Mutational analysis of an antibody Fv against a DUF6894 protein

The target was a DUF6894 domain-containing protein from the Rhizobium/Agrobacterium group. Its site comprised a helical face and neighboring strands and loops, where acidic residues surrounded several hydrophobic side chains.

Target sequence: MPHYFFHLITADGTERDDEGINFPDLEKAKADAQSSLSEMASDDMAGGRATKYKGVEIADSQGNVVAKVNVNNSVN

Starting Fv: VH: QVQLVESGGGVVQPGRSLRLSCASSGFNFNSGGIHWVRQPPGKGLEWVAFIRLATDEKYYSDSVKGRFTISRDNSKNTVYLQMNSLRAEDTALYYCARDFPREWYAPTPAYWGQGTLVTVSS VL: EIVLTQSPSSLSASVQDRVTITCRASQVIRKRLAWFQQKPGKAPKLLIYAADKLRSGVPSRFRGSGSGTDFTLTISSLQPEDFATYYCQQSFSNQFTFGGGTKVDIK

In silico complex, binder last:
């Protein structure tokens, strides 16, 4: 199963994922990232806080960025 | 909003089996994961199992490995805990919990149900 | 499995006291540590994740710190609603063990 790294992009820079997660394919990894960002935005809104997150860069095991998911595109 | 409701608890004899259900709503059931966490009466929290919903990867604490099985039914947005070969020390309030998805590699149980009580006694 | 040792197991404190609770991991877990608050008859509530990140809606008097093996939860000015039991939990290597808990009682 392919291994992906989810680097969180913030106003202050990138929070790197050194561990990674196995996903069956990139589309499932992207869908998980989109869902997660939507949940984070909803949680911040419910708490009355502005989010500092801009998105997630998904990298493969060789370090290549294979997808980018943005907070404003995480509508579902 | 995220909601989880545990069910299936009861009184059973040692060596018997029981299946718990965690009915859920308010989140994407194909992403993140679900924990089972138990608390014996008057004691602390003990992690039991985790399932990553996108991958169906399953992890168990050493105390239940080989006896308990976590599973799910996507059509019902429900996670199950099949508990076999039950022992007195399995007596506890069993919670299911939805992870907080910010740290994908370190799922943290952020949204909790009310719990369902399992009593294993003669 | 990774063992988390919390100290103290209980403490008594007054409103407005500064309270410090520690959690020590049996191996390096980086920042894969969370803190929970639990009141009697209630499910646990997540306060801090990733060692030092405050969950939204949690008062800023709660602060987490530490990395590696030694972690601390600090309540800078204890309020009446903060009397509860506190648990640390680690999430390193797909193991999600809890510490033994610290009960914070009114003095």
């Amino acid at each position: 199963m392919p291994h992906y790294f989810f680097h969180l992009i913030t106003a202050d820079g990138t929070e790197r994922d050194d561990e990674g997660i196995n996903f069956p394919d990139l589309e499932k990894a992207k869908a998980d990232a989109q869902s997660s960002l939507s949940e984070m935005a909803s949680d911040d809104m419910a708490g009355g806080r502005a989010t500092k997150y801009k998105g997630v860069e998904i990298a493969d095991s060789q370090g290549n960025v294979v997808a980018k998911v943005n907070v404003n595109n995480s509508v579902n | 909003q995220v909601q989880l409701v545990e069910s299936g608890g009861g009184v059973v004899q040692p060596g018997r089996s029981l299946r718990l259900s965690c009915a859920s709503s308010g989140f994407n059931f194909n992403s993140g994961g679900i924990h089972w966490v138990r608390q014996p009466p008057g004691k602390g929290l003990e992690w039991v199992a985790f399932i990553r919903l996108a991958t169906d990867e399953k992890y168990y604490s050493d105390s239940v490995k080989g006896r308990f099985t976590i599973s799910r039914d996507n059509s019902k947005n429900t996670v199950y805990l099949q508990m076999n070969s039950l022992r007195a020390e399995d007596t506890a309030l069993y919670y299911c919990a939805r992870d907080f998805p910010r740290e994908w590699y370190a799922p943290t149980p952020a949204y909790w149900g009310q719990g369902t009580l399992v009593t294993v006694s003669s | 499995e990774i063992v988390l040792t919390q100290s103290p197991s209980s403490l008594s404190a007054s409103v407005q006291d500064r309270v410090t609770i520690t959690c020590r991991a049996s191996q390096v877990i980086r920042k894969r540590l969370a803190w929970f608050q639990q009141k009697p008859g209630k499910a646990p509530k997540l306060l801090i994740y990733a060692a030092d990140k405050l969950r939204s809606g949690v008062p800023s008097r709660f602060r987490g710190s530490g990395s590696g093996t030694d972690f601390t939860l600090t309540i800078s000015s204890l309020q009446p609603e903060d009397f509860a039991t506190y648990y640390c939990q680690q999430s390193f290597s797909n193991q999600f063990t809890f510490g033994g808990g610290t009960k914070v009682d009114i003095k």

All structures were modeled, and every statement about binding is a prediction from those models, not a measurement. Residues are numbered sequentially along each chain, with binder positions marked VH or VL.

Initially, VH W104 in CDR-H3 lay against target F6, A33, S36 and V56. Around it, VH R98 and VL R32, K53 and R55 formed salt bridges with target E39, E19, E15 and D43, respectively. Each step was compared with the template, the best design up to that point.

Step 1, VH Y105F in CDR-H3, gave a poorer predicted binder. The tyrosine had rested against target D17 and E19, whereas the variant could not be placed reliably. In this template, the hydroxyl may have suited the acidic loop better than a bare ring.

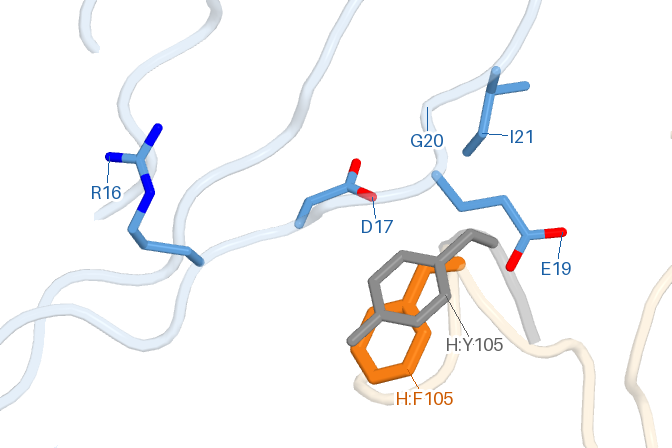
VH Y105F is overlaid on the earlier pose near target D17 and E19, with the old side chain gray, the new one orange and target residues blue. In every panel, a dashed line is a polar contact in that particular model; the description keeps to bonds found in a majority of the models.

In step 2, VH T55F in CDR-H2 scored below the template. Threonine had only grazed target M1, N22 and P24, and phenylalanine left the pose uncertain, perhaps because this edge accommodated a small polar group more readily.

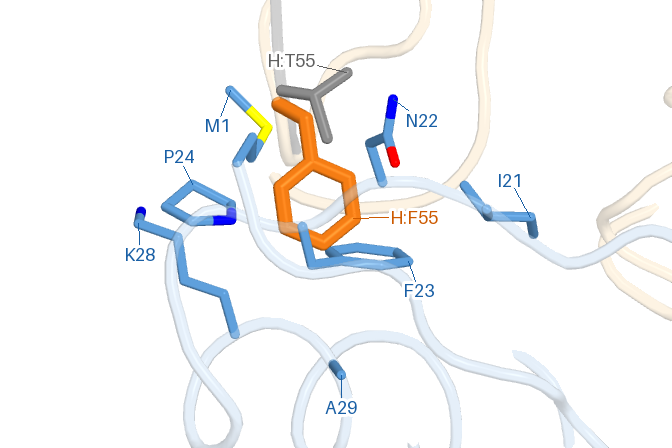
VH T55F is overlaid on the earlier pose beside target M1, N22, F23 and P24.

VL S56G in CDR-L2, step 3, was computed to be probably unfavorable. Serine had made marginal contact with target D44 and R49, and no dependable pose emerged with glycine. Removing the side chain may have loosened the loop.

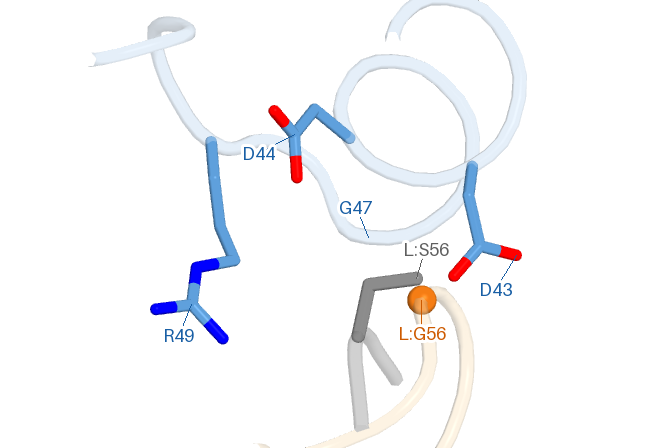
VL S56G is shown with target D43, D44, G47 and R49.

Step 4 introduced VH F27Y in CDR-H1 and yielded a poorer predicted binder. Phenylalanine had scarcely reached target E39, and the variant's placement was uncertain. So slight a contact did not explain the loss.

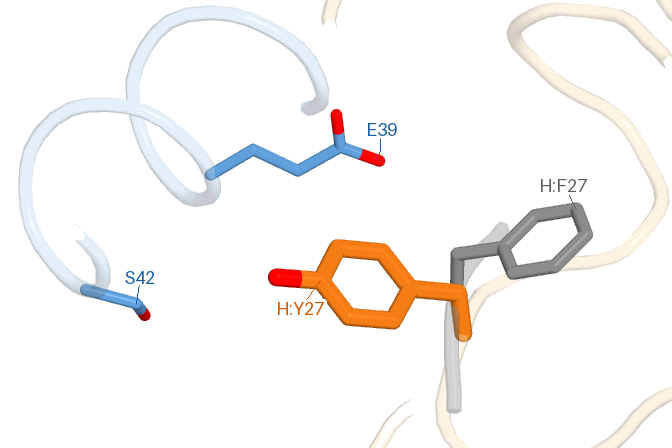
VH F27Y appears beside target E39 and S42.

With VH R52W in CDR-H2, step 5 scored about level with the template. Arginine had leaned on target I21, while tryptophan found no consistent partner and the pose moved. The starting Fv remained the template.

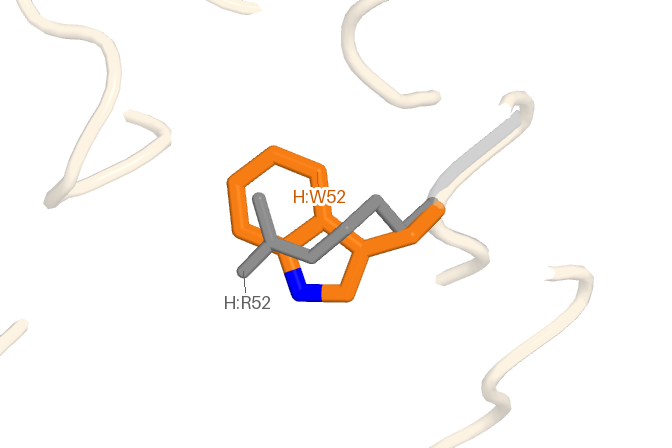
VH R52W is shown with the old binder overlaid on the new pose and no target residue in range.

Step 6, VL R30K in CDR-L1, produced a far better predicted binder and was carried forward. Arginine had only brushed target D18, but lysine lay against target E19 and formed a salt bridge with it. Because the charge was unchanged, the gain plausibly reflected a better fit of the smaller cationic group. Elsewhere, VH N28 and Y111 gained hydrogen bonds to target S35 and D43, respectively, and VH R102 gained a salt bridge to target D44.

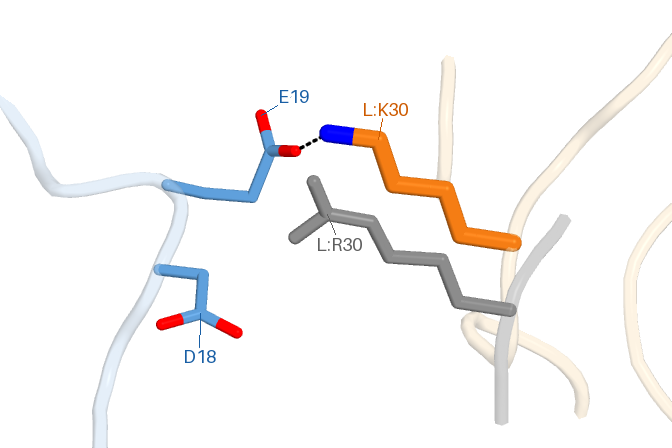
VL R30K is shown with target D18 and E19.

VH A54D in CDR-H2, step 7, was computed to be roughly neutral and was not retained. Alanine had contacted target F23, whereas aspartate lightly touched target K52 and Y53 in a different pose. The result therefore said little about tolerance for charge beside target F23.

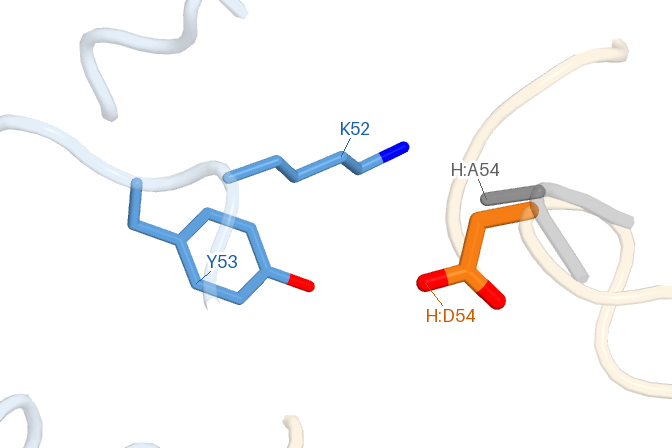
VH A54D appears near target K52 and Y53, with the old binder overlaid on the new pose.

In step 8, VH T55L scored far below the template. Threonine by now rested on target F23, and leucine gave no reliable complex. Together with step 2, this suggested that larger hydrophobic groups fitted poorly here despite the aromatic neighbor.

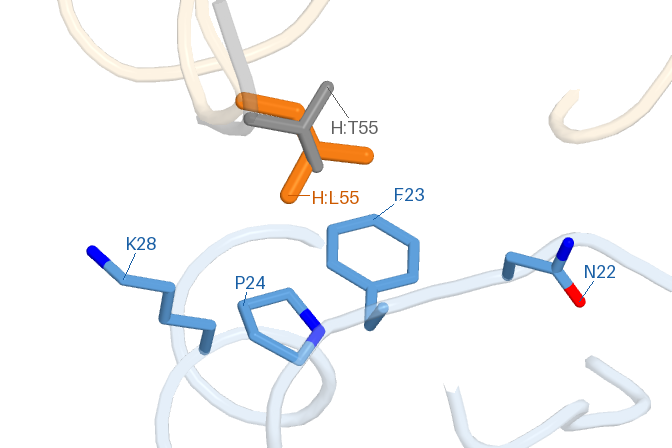
VH T55L is shown with target N22, F23, P24 and K28.

Step 9 combined VH P101A+R102F+Y105F in CDR-H3 and was computed to be unfavorable. VH P101 had contacted target S36, E39 and M40, while alanine held no stable contact. VH R102 had lain against target M40 and Y53 and paired with D44; its replacement met target L8, S36, L37 and M40. VH F105 kept target D17 but exchanged E19 for L8.

As the pose shifted, VH R52, A54 and W104 lost their packing against target I21, F23 and S36, although VH Q1, VH Y111 and VL Y49 gained contacts. The new interactions apparently did not offset the losses, but no single mutation could be blamed.

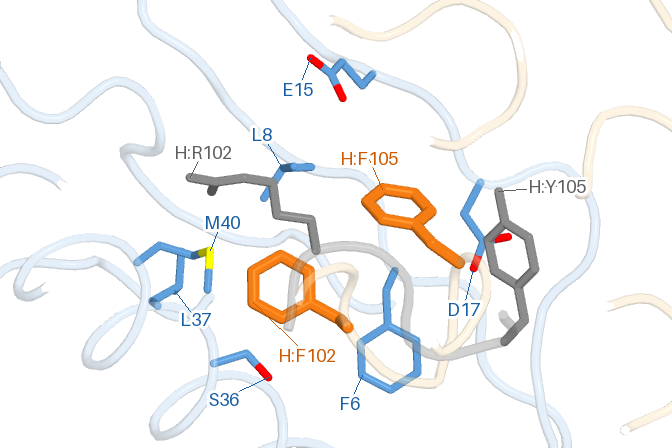
VH R102F+Y105F is shown among target L8, D17, S36, L37 and M40.

Step 10, VH E57L in CDR-H2, gave a poorer predicted binder. Neither side chain engaged the target consistently, so the contacts offered no explanation.

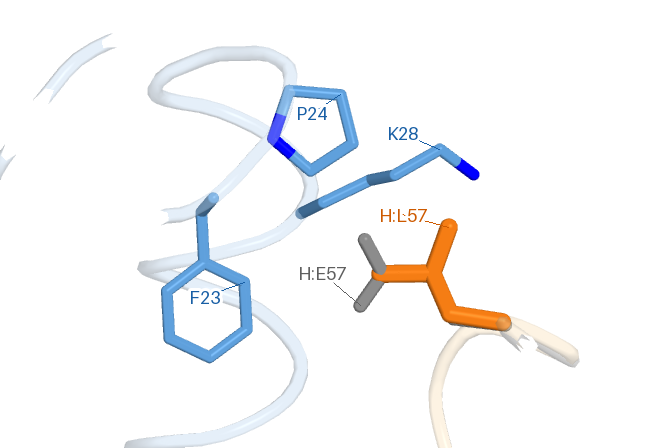
VH E57L appears near target F23, P24 and K28, with the old binder overlaid on the new pose.

In step 11, VH G32D in CDR-H1 was computed to be strongly unfavorable. The glycine backbone had hydrogen-bonded to target D32, and the variant lacked a credible pose. An added carboxylate probably crowded this close approach and repelled the target aspartate.

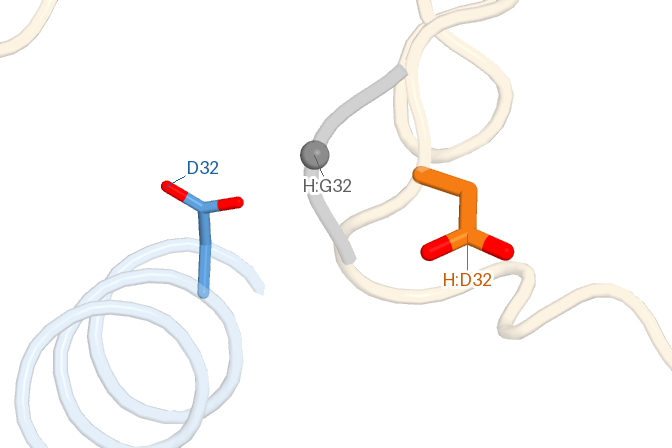
VH G32D is shown beside target D32.

VL K53Y in CDR-L2, step 12, scored below the template. The lysine's salt bridge to target E15 disappeared, and tyrosine established nothing lasting in its place. The VH contacts gained in step 6 were also lost, suggesting that the effect spread across the interface.

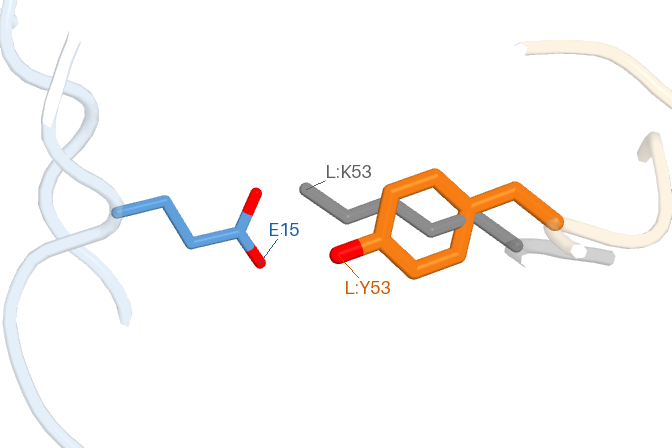
VL K53Y is shown beside target E15.

Step 13, VH F27S, resulted in a far poorer predicted binder. The glancing contact with target E39 gave way to an unresolved pose. Since tyrosine had also been unfavorable, the nonpolar ring may have supported the shape of CDR-H1, tolerating neither an added hydroxyl nor removal.

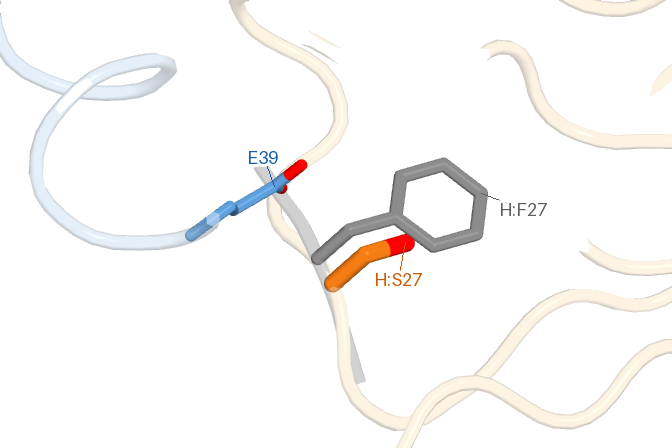
VH F27S appears with target E39.

In step 14, VH G33A in CDR-H1 scored far above the template and replaced it. Neither residue had a persistent target contact. However, VH S31 gained a hydrogen bond to target S35, and VH R102 traded its salt bridge with target D44 for packing and a hydrogen bond at S36. The VH G32 bond to target D32 and the VH R52 contact with target I21 were lost. The benefit seemed indirect, possibly because the methyl group restricted the backbone or repositioned neighboring CDR-H3.

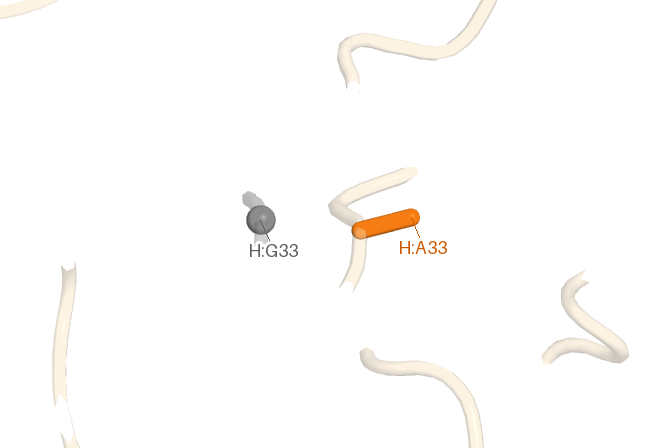
VH G33A is shown with no target residue close enough to draw.

Step 15 joined VH A54I+Y105F with VL K53N and gave a better predicted binder, which became the template. VH I54 extended the alanine's contact with target F23 to P24 and K28. VH residue 105 left target D17 and E19 for L8, M40 and Y53, a more hydrophobic setting suited to phenylalanine. VL residue 53 gave up its salt bridge with target E15 to pack against and hydrogen-bond with target Y53.

In the shifted pose, VH R52 regained target I21 and bonded to the N22 backbone, and VH T55 met target M1. VH N28 and S31 lost contacts with target S35, and VH R98 lost its bridge to target E39. No mutation could be credited alone, but the contrast with steps 1 and 9 suggested that the value of VH Y105F depended on its surroundings.

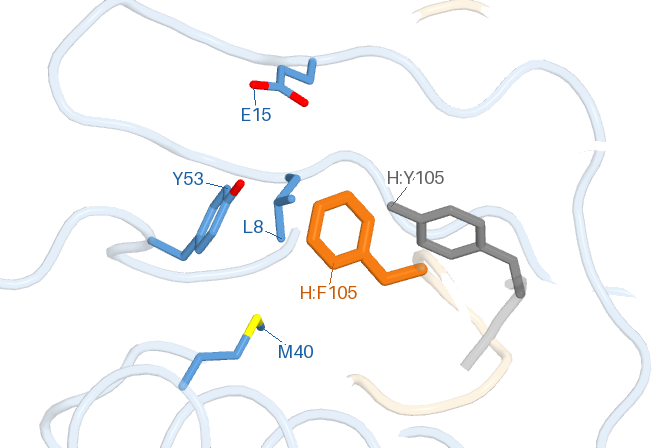
VH Y105F appears with target L8, E15, M40 and Y53, with the old binder overlaid on the new pose.

Step 16, VL L54I in CDR-L2, scored about the same as the template and was not kept. Both residues made a backbone hydrogen bond to target R49, and the added packing of isoleucine against that arginine brought no evident advantage.

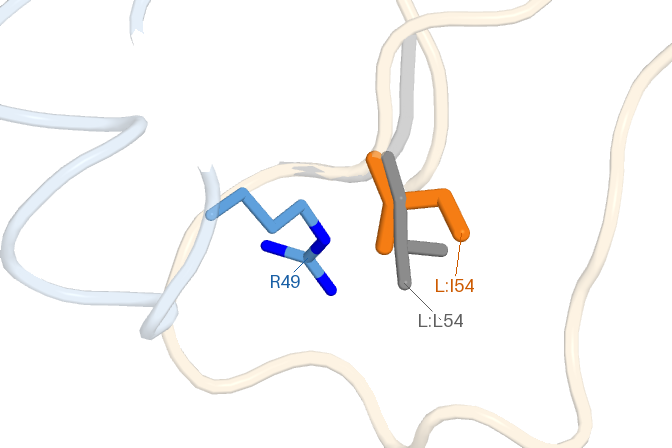
VL L54I is shown beside target R49.

The best design was that of step 15, carrying VH G33A+A54I+Y105F and VL R30K+K53N. It was a far better predicted binder than the starting Fv, and its interface was modeled with confidence.

Final Fv: VH: QVQLVESGGGVVQPGRSLRLSCASSGFNFNSGAIHWVRQPPGKGLEWVAFIRLITDEKYYSDSVKGRFTISRDNSKNTVYLQMNSLRAEDTALYYCARDFPREWFAPTPAYWGQGTLVTVSS VL: EIVLTQSPSSLSASVQDRVTITCRASQVIKKRLAWFQQKPGKAPKLLIYAADNLRSGVPSRFRGSGSGTDFTLTISSLQPEDFATYYCQQSFSNQFTFGGGTKVDIK

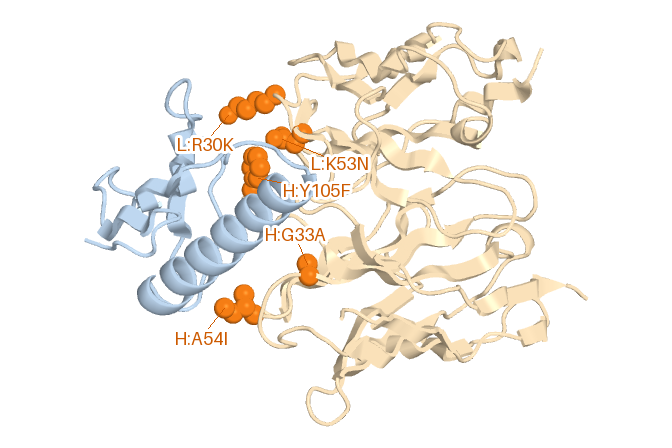
The whole final complex is shown with the target pale blue, the binder pale orange and side chains that differ from the start as orange spheres.

Overall, the predictions favored a hydrophobic CDR-H3 center ringed by mostly basic residues. VH W104 supplied a large aromatic group against target F6, L8, I21 and the helix, while VH F100, P101 and F105 gathered around target M40. Positive side chains matched the acidic rim: VL K30 at target D18 and E19, VL R32 at E19, VL R55 at D43, and VH R102 at D32 and E39. Lysine was preferred to arginine at VL 30, and alanine to glycine at VH 33. Hydrophobic VH I54 and F105 and polar VL N53 were favored as a set.

The predictions argued against larger hydrophobic residues at VH 55, aspartate at VH 32, leucine at VH 57, tyrosine at VL 53, and tyrosine or serine in place of VH F27. They probably also favored keeping VL S56, whose small polar side chain ended up hydrogen-bonded to target D43.